# Varying a nanobody against a LytTR family regulator

The starting design is a nanobody that rests its three binding loops, the CDRs, against a LytTR family two-component transcriptional regulator from Bacteroidota. All structures and binding changes here come from a model's predictions, not from measurement.

Target sequence: MKLDILIFEDEQLSAERLEQLLARLDQNLEVVEVLSSVKQGVAWFKSNPNPDLILMDIHLTDGSCFELFNEVVIDVPVIFTTAYDEYAIKAFKVNSVDYILKPIDFEELVAAFEKFNKYRSQQPQVQSQLIQTLYEQISREGKYKQRFLVKLGEQLKRIESKDIAYFFFEDGLVWANSKSNLKLPMDYSLEQLEQMLDPRDFFRINRKMLIKLESVEKIHTYYNSRLKLVLQPDMGKDIIVSRERVNDFKEWIG

Starting nanobody: ELQLVESGGGLVQAGGSLTVSCAASIFTFSKYAMGWSRQAPGKERELVAYISYNGDTIYEDTVKGRFTISRDNAKNTLYLQMNSLKPEDTAMYYCARYRPQSLKALYWGQGTQVTVSG

In silico complex, binder last:
């Protein structure tokens, strides 16, 4: 019994190689179309019967495959194909999504199809919630700055965003304090840092401080409808959420 | 073994009519885009008529109005009714399954010869 395969691949030579590998893998596999764009994909699902399996490149000529999923309902099994991209691979692994790295290796293709055939009737389809989760994870990790290079005397030192507890303005400079209580000067304003960092992890509590969620140890009420925070590491002074930021802070943290 | 079998070809006088048919031996025929291509001696195979799984048709310009493609999904059969035949319609006619957007043939029948004299 033949299995109908729809391929999304924007490079002709890569598509031709994939068709050759599929023919070598199993003569019962049949490529019903090769599409290179979101627009072609929308037209396909509007006018054609569903395939049995989709091999989907995450990058298409006119956008990402995630834009396609927003336009059409796809309830057919999907195996993603991706160039080596640390963030995309991590998102696929965390969410247990089937994928194949490009350039496609025959042995990886064999393994992917053995898994597909084994779980064929039981395999959960790529659902809208999963697609939205993948989009957010891939976009988040590619969108925000993950590390900084800072000058410490004559030395340049690298610090990861995950290792920073908070940023603060003091003595005419912006400082980062690490989780290990290491104070480092920054070449960015708090306004720039706020735009460069994930707003789920970092929040501007006042004009002088941008804090990381996990650095908040305790939250106290404070006079004039403000909040007082206890941070890890301890900064040695009162840490106050400004009155106009209190409602947003409560929504951000809870 | 053979999944597409054409029949109905033959010799016909110019101005005449002929119907060729294609029997498909697979139960999923109704899901497929199908069509007829032809190859005249010394020429490349060209798409003549196409019909989608839901009945939408495309015709090559020189046969438009003279040829009619149709399908009977209950009998797994594809037809090409050819009217007002011309000597230049002489060719081997192939039934094929097509990719619906690229219009690239996936596989072919053995073909049936149509010869238009006169």
């Amino acid at each position: 019994m033949k299995l109908d395969i729809l391929i999304f691949e924007d490079e002709q030579l890569s598509a031709e190689r994939l068709e050759q590998l599929l023919a070598r893998l199993d003569q019962n596999l049949e490529v019903v179309e090769v599409l290179s764009s979101v627009k072609q994909g929308v037209a396909w699902f509007k006018s054609n019967p569903n395939p049995d399996l989709i091999l989907m490149d995450i990058h298409l000529t006119d956008g990402s495959c995630f834009e396609l999923f927003n336009e059409v309902v796809i309830d057919v099994p999907v195996i993603f194909t991706t160039a080596y991209d640390e963030y995309a691979i991590k998102a696929f692994k965390v969410n247990s999504v089937d994928y194949i790295l490009k350039p496609i290796d025959f042995e990886e293709l064999v393994a992917a199809f053995e898994k597909f055939n084994k779980y064929r009737s039981q395999q959960p389809q790529v659902q809208s919630q999963l697609i939205q989760t993948l989009y957010e994870q891939i976009s988040r990790e590619g969108k925000y700055k993950q590390r900084f290079l800072v000058k410490l005397g004559e030395q340049l030192k690298r610090i990861e965003s995950k290792d920073i507890a908070y940023f603060f303005f003091e003595d005419g400079l912006v400082w980062a304090n690490s989780k290990s209580n290491l104070k480092l000067p920054m070449d960015y304003s708090l306004e720039q840092l706020e735009q460069m960092l994930d707003p789920r992890d970092f929040f501007r509590i006042n004009r002088k401080m941008l804090i990381k969620l996990e650095s908040v140890e305790k939250i106290h009420t404070y006079y004039n409808s403000r909040l007082k925070l206890v941070l890890q590491p301890d900064m040695g002074k009162d840490i106050i959420v400004s009155r106009e930021r209190v409602n947003d802070f409560k929504e951000w943290i809870g | 073994e053979l999944q597409l079998v054409e029949s109905g070809g033959g010799l016909v006088q110019a101005g005449g009519s002929l119907t060729v048919s294609c029997a498909a031996s697979i139960f999923t025929f109704s899901k497929y885009a199908m069509g007829w291509s032809r190859q005249a001696p010394g020429k490349e195979r060209e798409l003549v008529a196409y019909i989608s799984y839901n009945g939408d048709t495309i015709y090559e310009d020189t046969v438009k109005g003279r040829f009619t493609i149709s399908r009977d999904n209950a009998k797994n059969t594809l037809y090409l009714q050819m009217n007002s035949l011309k000597p230049e319609d002489t060719a081997m006619y192939y039934c094929a399954r097509y990719r619906p957007q690229s219009l690239k043939a996936l596989y072919w029948g053995q073909g049936t010869q149509v010869t238009v004299s006169g």

Residues are numbered sequentially along each chain, not by an antibody scheme. The binder's CDR3 lies along the target's Glu30 to Glu33 and reaches Asp4, Glu19 and Trp44. CDR1 and CDR2 sit near the target's Pro49.

## Tyr32 to Arg, Arg99 to Tyr, Gln101 to Phe

What happens when CDR1 gains an arginine and CDR3 gains aromatic rings? The binder's Tyr32 grazes target Asp4. Arg99 forms a salt bridge with target Glu19, hydrogen-bonds to the Val31 backbone and lies along Val31 to Glu33, while Gln101 hydrogen-bonds to Glu33 and Gln40.

The candidate scores below the start, and the model cannot place it reliably. Losing the Arg99 salt bridge is one plausible cause.

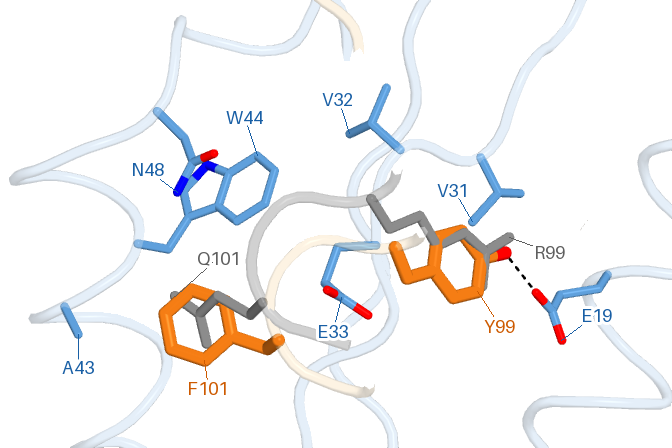
Gln101 to Phe and Arg99 to Tyr, with old side chains in gray, new ones in orange, and target residues including Glu19, Glu33 and Trp44 in blue. These views use one predicted model apiece and draw its polar contacts as dashes; the text counts only contacts that most of the models share.

## Tyr53 to Met, Arg97 to Ile, Tyr107 to Glu

How does the binder respond to replacing two tyrosines and an arginine? Tyr53 lies against the target's Ser47, Asn48 and Pro49, Arg97 pairs with its Asp4 and Glu30, and Tyr107 rests on Glu30.

Predicted affinity falls, and no dependable pose emerges. Removing a positive charge and adding a negative one near Glu30 probably suits this acidic patch poorly.

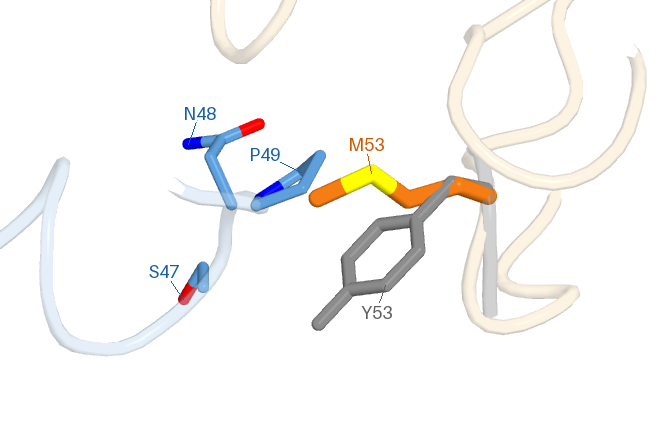
Tyr53 to Met, overlaid on the earlier pose beside target Ser47, Asn48 and Pro49.

## Lys31 to Arg, Gln101 to Met, Ala105 to Val

What about a different positive residue in CDR1 and a greasier CDR3? Lys31 touches target Pro49, Gln101 bonds to target Glu33 and the Gln40 backbone, and Ala105 has no lasting contact.

This candidate is predicted to bind more tightly and becomes the working design. Arg31 forms salt bridges with target Asp4 and Asp52. Met101 keeps its backbone bond to Glu33 and adds packing against Leu35, Gln40 and Trp44, while Val105 stays clear. Charge pairing and nonpolar burial could both contribute.

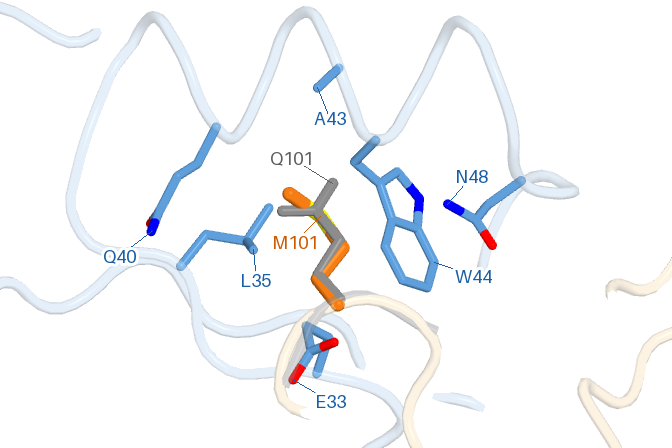
Gln101 to Met among target Glu33, Leu35, Gln40 and Trp44.

## Ser102 to Arg

What does arginine do in place of Ser102, which hydrogen-bonds to target Glu33 through both backbone and side chain?

The substitution is expected to hurt badly, and leaves the binder's placement uncertain. Although its charge complements glutamate, arginine is probably too bulky to reproduce serine's close fit.

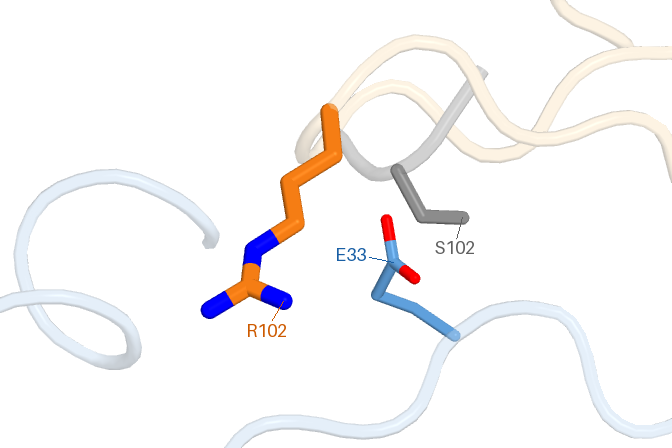
Ser102 to Arg next to target Glu33.

## Pro100 to Asn

How does asparagine compare with Pro100, whose ring nestles against the target's Trp44 and Asn48?

It scores far below the working design, with no convincing pose. Proline likely provides both a nonpolar surface for the tryptophan and a stiff bend in CDR3, and asparagine supplies neither.

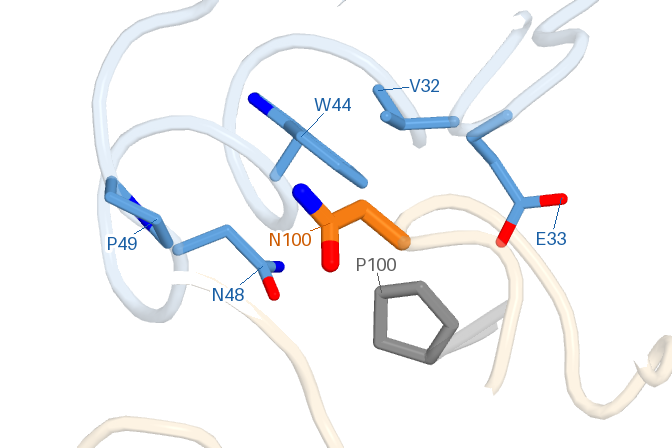
Pro100 to Asn, superimposed on the earlier pose near target Trp44 and Asn48.

## Asn54 to Gly

Does it matter if CDR2 sheds the side chain of Asn54, which only brushes target Ser47?

Predicted binding is essentially unchanged, so the working design keeps asparagine. Gly54 makes no persistent contact, and the binder's Arg31 loses its bridge to Asp52. Neither interaction appears critical.

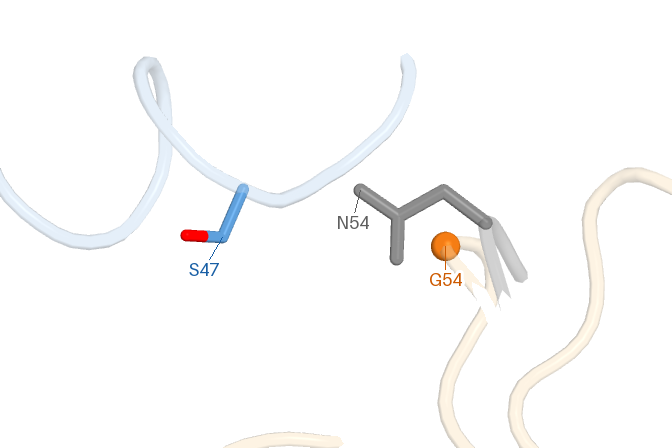
Asn54 to Gly beside target Ser47.

## Arg31 to Lys, Arg97 to Lys, Arg99 to Leu

What if the interface arginines become lysines and a leucine? Arg31 pairs with the target's Asp4 and Asp52, Arg97 with Asp4, and Arg99 with Glu19.

The candidate underperforms heavily in silico and cannot be positioned with confidence. Lysine keeps the charge but has less hydrogen-bonding capacity, and leucine cannot form a salt bridge. Any of the three could be responsible.

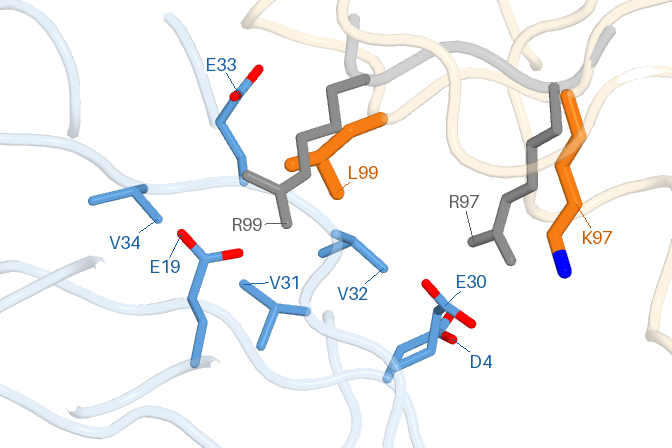
Arg99 to Leu and Arg97 to Lys, laid onto the earlier pose near target Asp4, Glu19 and Glu30 to Val34.

## Ile26 to Gly, Ile58 to Leu

Do residues outside the contact surface make a difference? Neither Ile26 in CDR1 nor Ile58 in CDR2 consistently touches the target.

The pair is expected to help, and both substitutions are carried forward. The new residues also lack steady contacts, but the binder's Tyr32 now rests against and hydrogen-bonds to target Asp4. Arg97 switches from Asp4 to Glu30, and Arg31 releases Asp52. Glycine may let CDR1 settle differently, though these shifts do not clearly explain the gain.

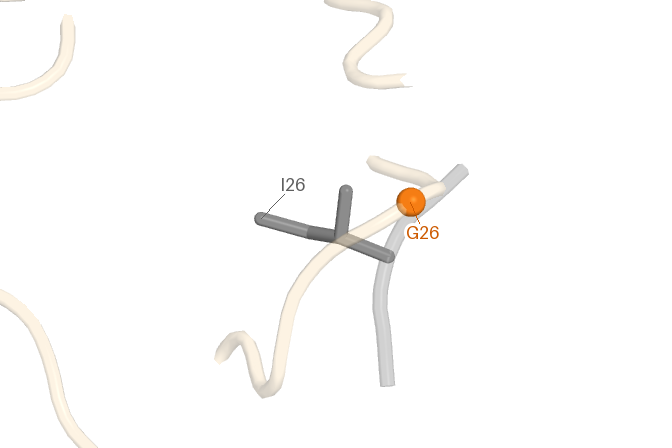
Ile26 to Gly, with no target residue near enough to draw.

## Arg31 to Trp, Tyr53 to Phe, Arg99 to Lys

How does a bulky ring fare alongside two conservative swaps? Arg31 currently contacts the target's Asp4, Pro49 and Asn50 backbone. Tyr53 covers Ser47 to Pro49, and Arg99 holds Glu19 and the Val31 backbone.

Predicted affinity falls steeply, and there is no trustworthy pose to inspect. Tryptophan removes the charge facing Asp4, and lysine may be unable to span Arg99's partners.

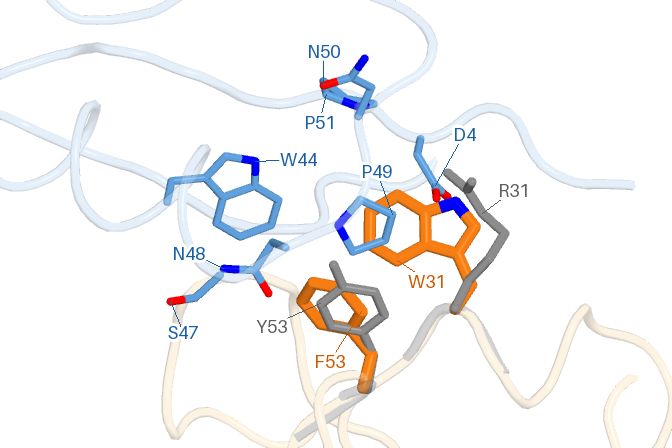
Arg31 to Trp and Tyr53 to Phe, overlaid on the earlier pose near target Asp4 and Ser47 to Pro51.

## Tyr32 to Ser

What comes of shrinking the binder's Tyr32, now leaning on and hydrogen-bonded to target Asp4?

The candidate outperforms the working design in silico and replaces it. Ser32 has no stable contact, but its neighbors rearrange. Gly26 forms a backbone-to-backbone hydrogen bond with target Lys2, Phe27 settles against that lysine, and Arg31 lies against Asp4. Binder contacts with Asn50 and Ser47 lapse, as does Arg97's bridge to Glu30. Removing the ring plausibly lets CDR1 approach the target's N-terminus more closely.

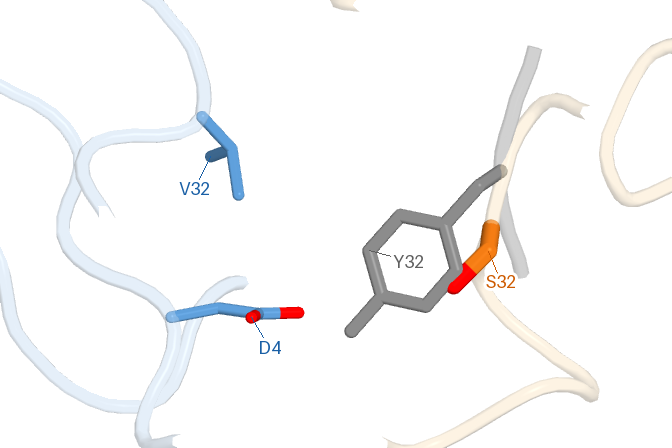
Tyr32 to Ser near target Asp4 and Val32.

## Thr28 to Ile, Leu58 to Ile

What do isoleucines bring to these binder positions? Thr28 skims target Met1, and Leu58 has no regular partner.

The candidate scores about level with the working design, which is retained. Ile28 still only skims Met1 and Ile58 remains out of contact. This hints that Gly26 mattered more than Leu58 in their earlier pairing.

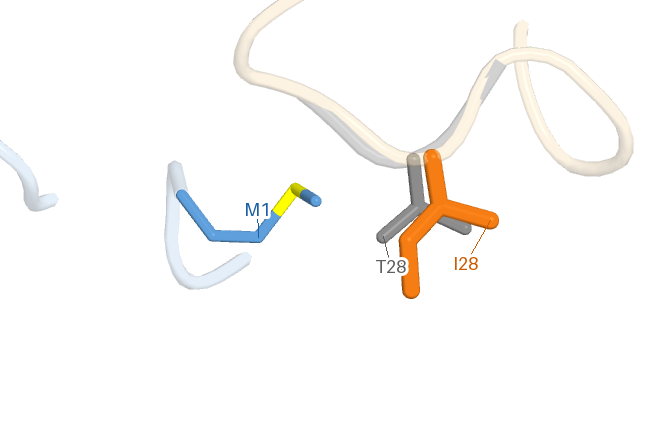
Thr28 to Ile beside target Met1.

## Phe27 to Asp, Tyr107 to Trp

How do an acid in CDR1 and a larger ring in CDR3 perform? Phe27 lies against target Lys2, and Tyr107 against target Glu30.

This version is predicted to bind more weakly. Trp107 still rests on Glu30, but Asp27 merely grazes Met1. Gly26 loses its bond to Lys2, although Arg31 gains one to that residue's backbone. Packing against the lysine may be more useful than offering it an opposite charge.

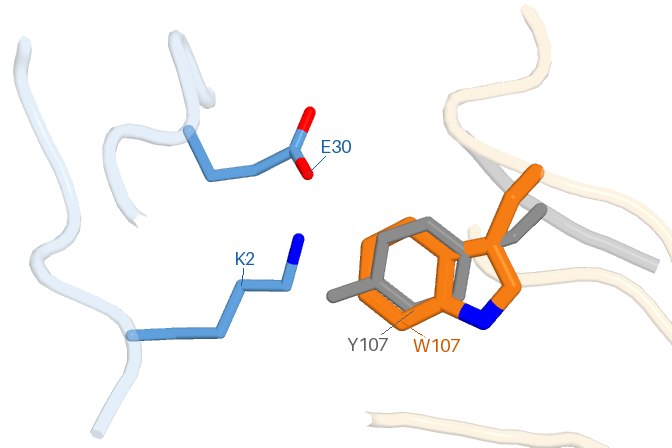
Tyr107 to Trp with target Lys2 and Glu30.

## Arg31 to Gln, Leu106 to Ile

What if binder position 31 turns neutral and position 106 changes its branching? Arg31 bridges to target Asp4 and Asp52 and touches Pro49, while Leu106 sits on target Glu30.

The combination is expected to hurt. Ile106 preserves the Glu30 contact, but Gln31 retains only Pro49, making the missing salt bridges the likelier cause.

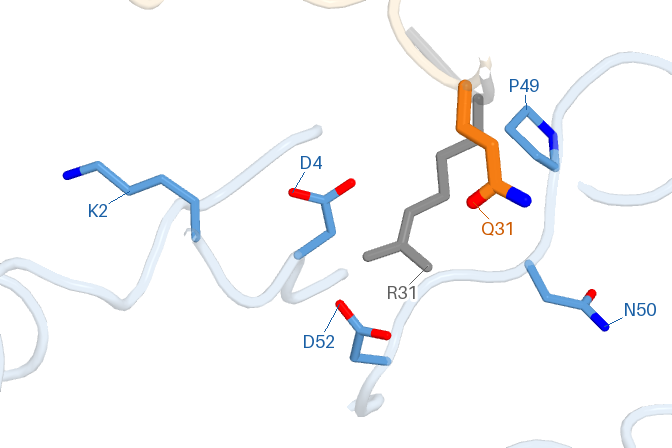
Arg31 to Gln among target Asp4, Pro49 and Asp52.

## Phe27 to Arg, Arg31 to Asp, Tyr107 to Trp

What follows from rearranging CDR1's charges while enlarging Tyr107? Phe27 meets the target's Lys2, Arg31 its Asp4, Pro49 and Asp52, and Tyr107 its Glu30.

The candidate scores far below the working design. Arg27 finds no steady partner, Gly26 lets go of Lys2, and Asp31 keeps only Pro49. Trp107 and Arg97 gain polar bonds to Glu30, apparently too little to compensate. Repulsion is a reasonable explanation, since both new CDR1 charges sit near like charges on the target.

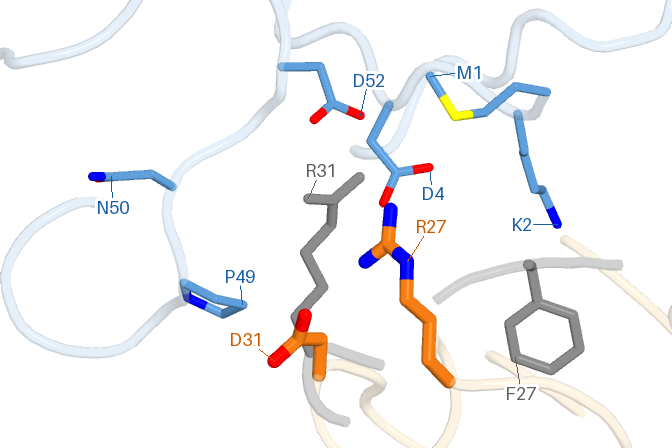
Arg31 to Asp and Phe27 to Arg near target Lys2, Asp4 and Asp52.

## The final design

The best design is the Tyr32 to Ser candidate, which also carries Ile26 to Gly, Lys31 to Arg, Ile58 to Leu, Gln101 to Met and Ala105 to Val. It scores far above the start, though confidence in its modelled interface is only moderate.

Final sequence: ELQLVESGGGLVQAGGSLTVSCAASGFTFSRSAMGWSRQAPGKERELVAYISYNGDTLYEDTVKGRFTISRDNAKNTLYLQMNSLKPEDTAMYYCARYRPMSLKVLYWGQGTQVTVSG

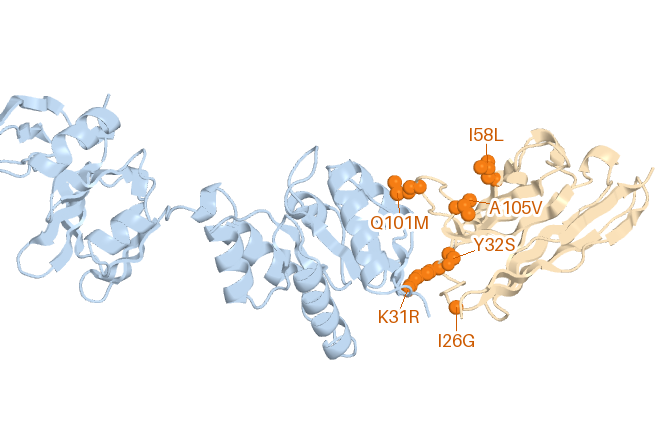
The final complex, with the target in pale blue, the binder in pale orange and side chains that differ from the start as orange spheres.

## What this target wants from a binder

The predictions favor arginines facing the target's acids: binder position 31 for Asp4 and Asp52, 97 for Asp4 or Glu30, and 99 for Glu19. These were only changed alongside other residues, so their individual importance is inferred.

In CDR3, the clearest preferences are proline at 100 against target Trp44 and a small hydrogen-bonding serine at 102 against Glu33. The favored design also has a flexible, nonpolar methionine at 101 reaching Leu35 and Trp44, with Leu106 and Tyr107 covering Glu30. In CDR2, Tyr53 covers target Asn48 and Pro49.

In CDR1, the predictions favor a small residue at 32, which seems to let Gly26 and Phe27 meet target Lys2. They argue against placing acids opposite the acidic patches, giving up the arginines, crowding position 102 or replacing the proline with a flexible polar residue.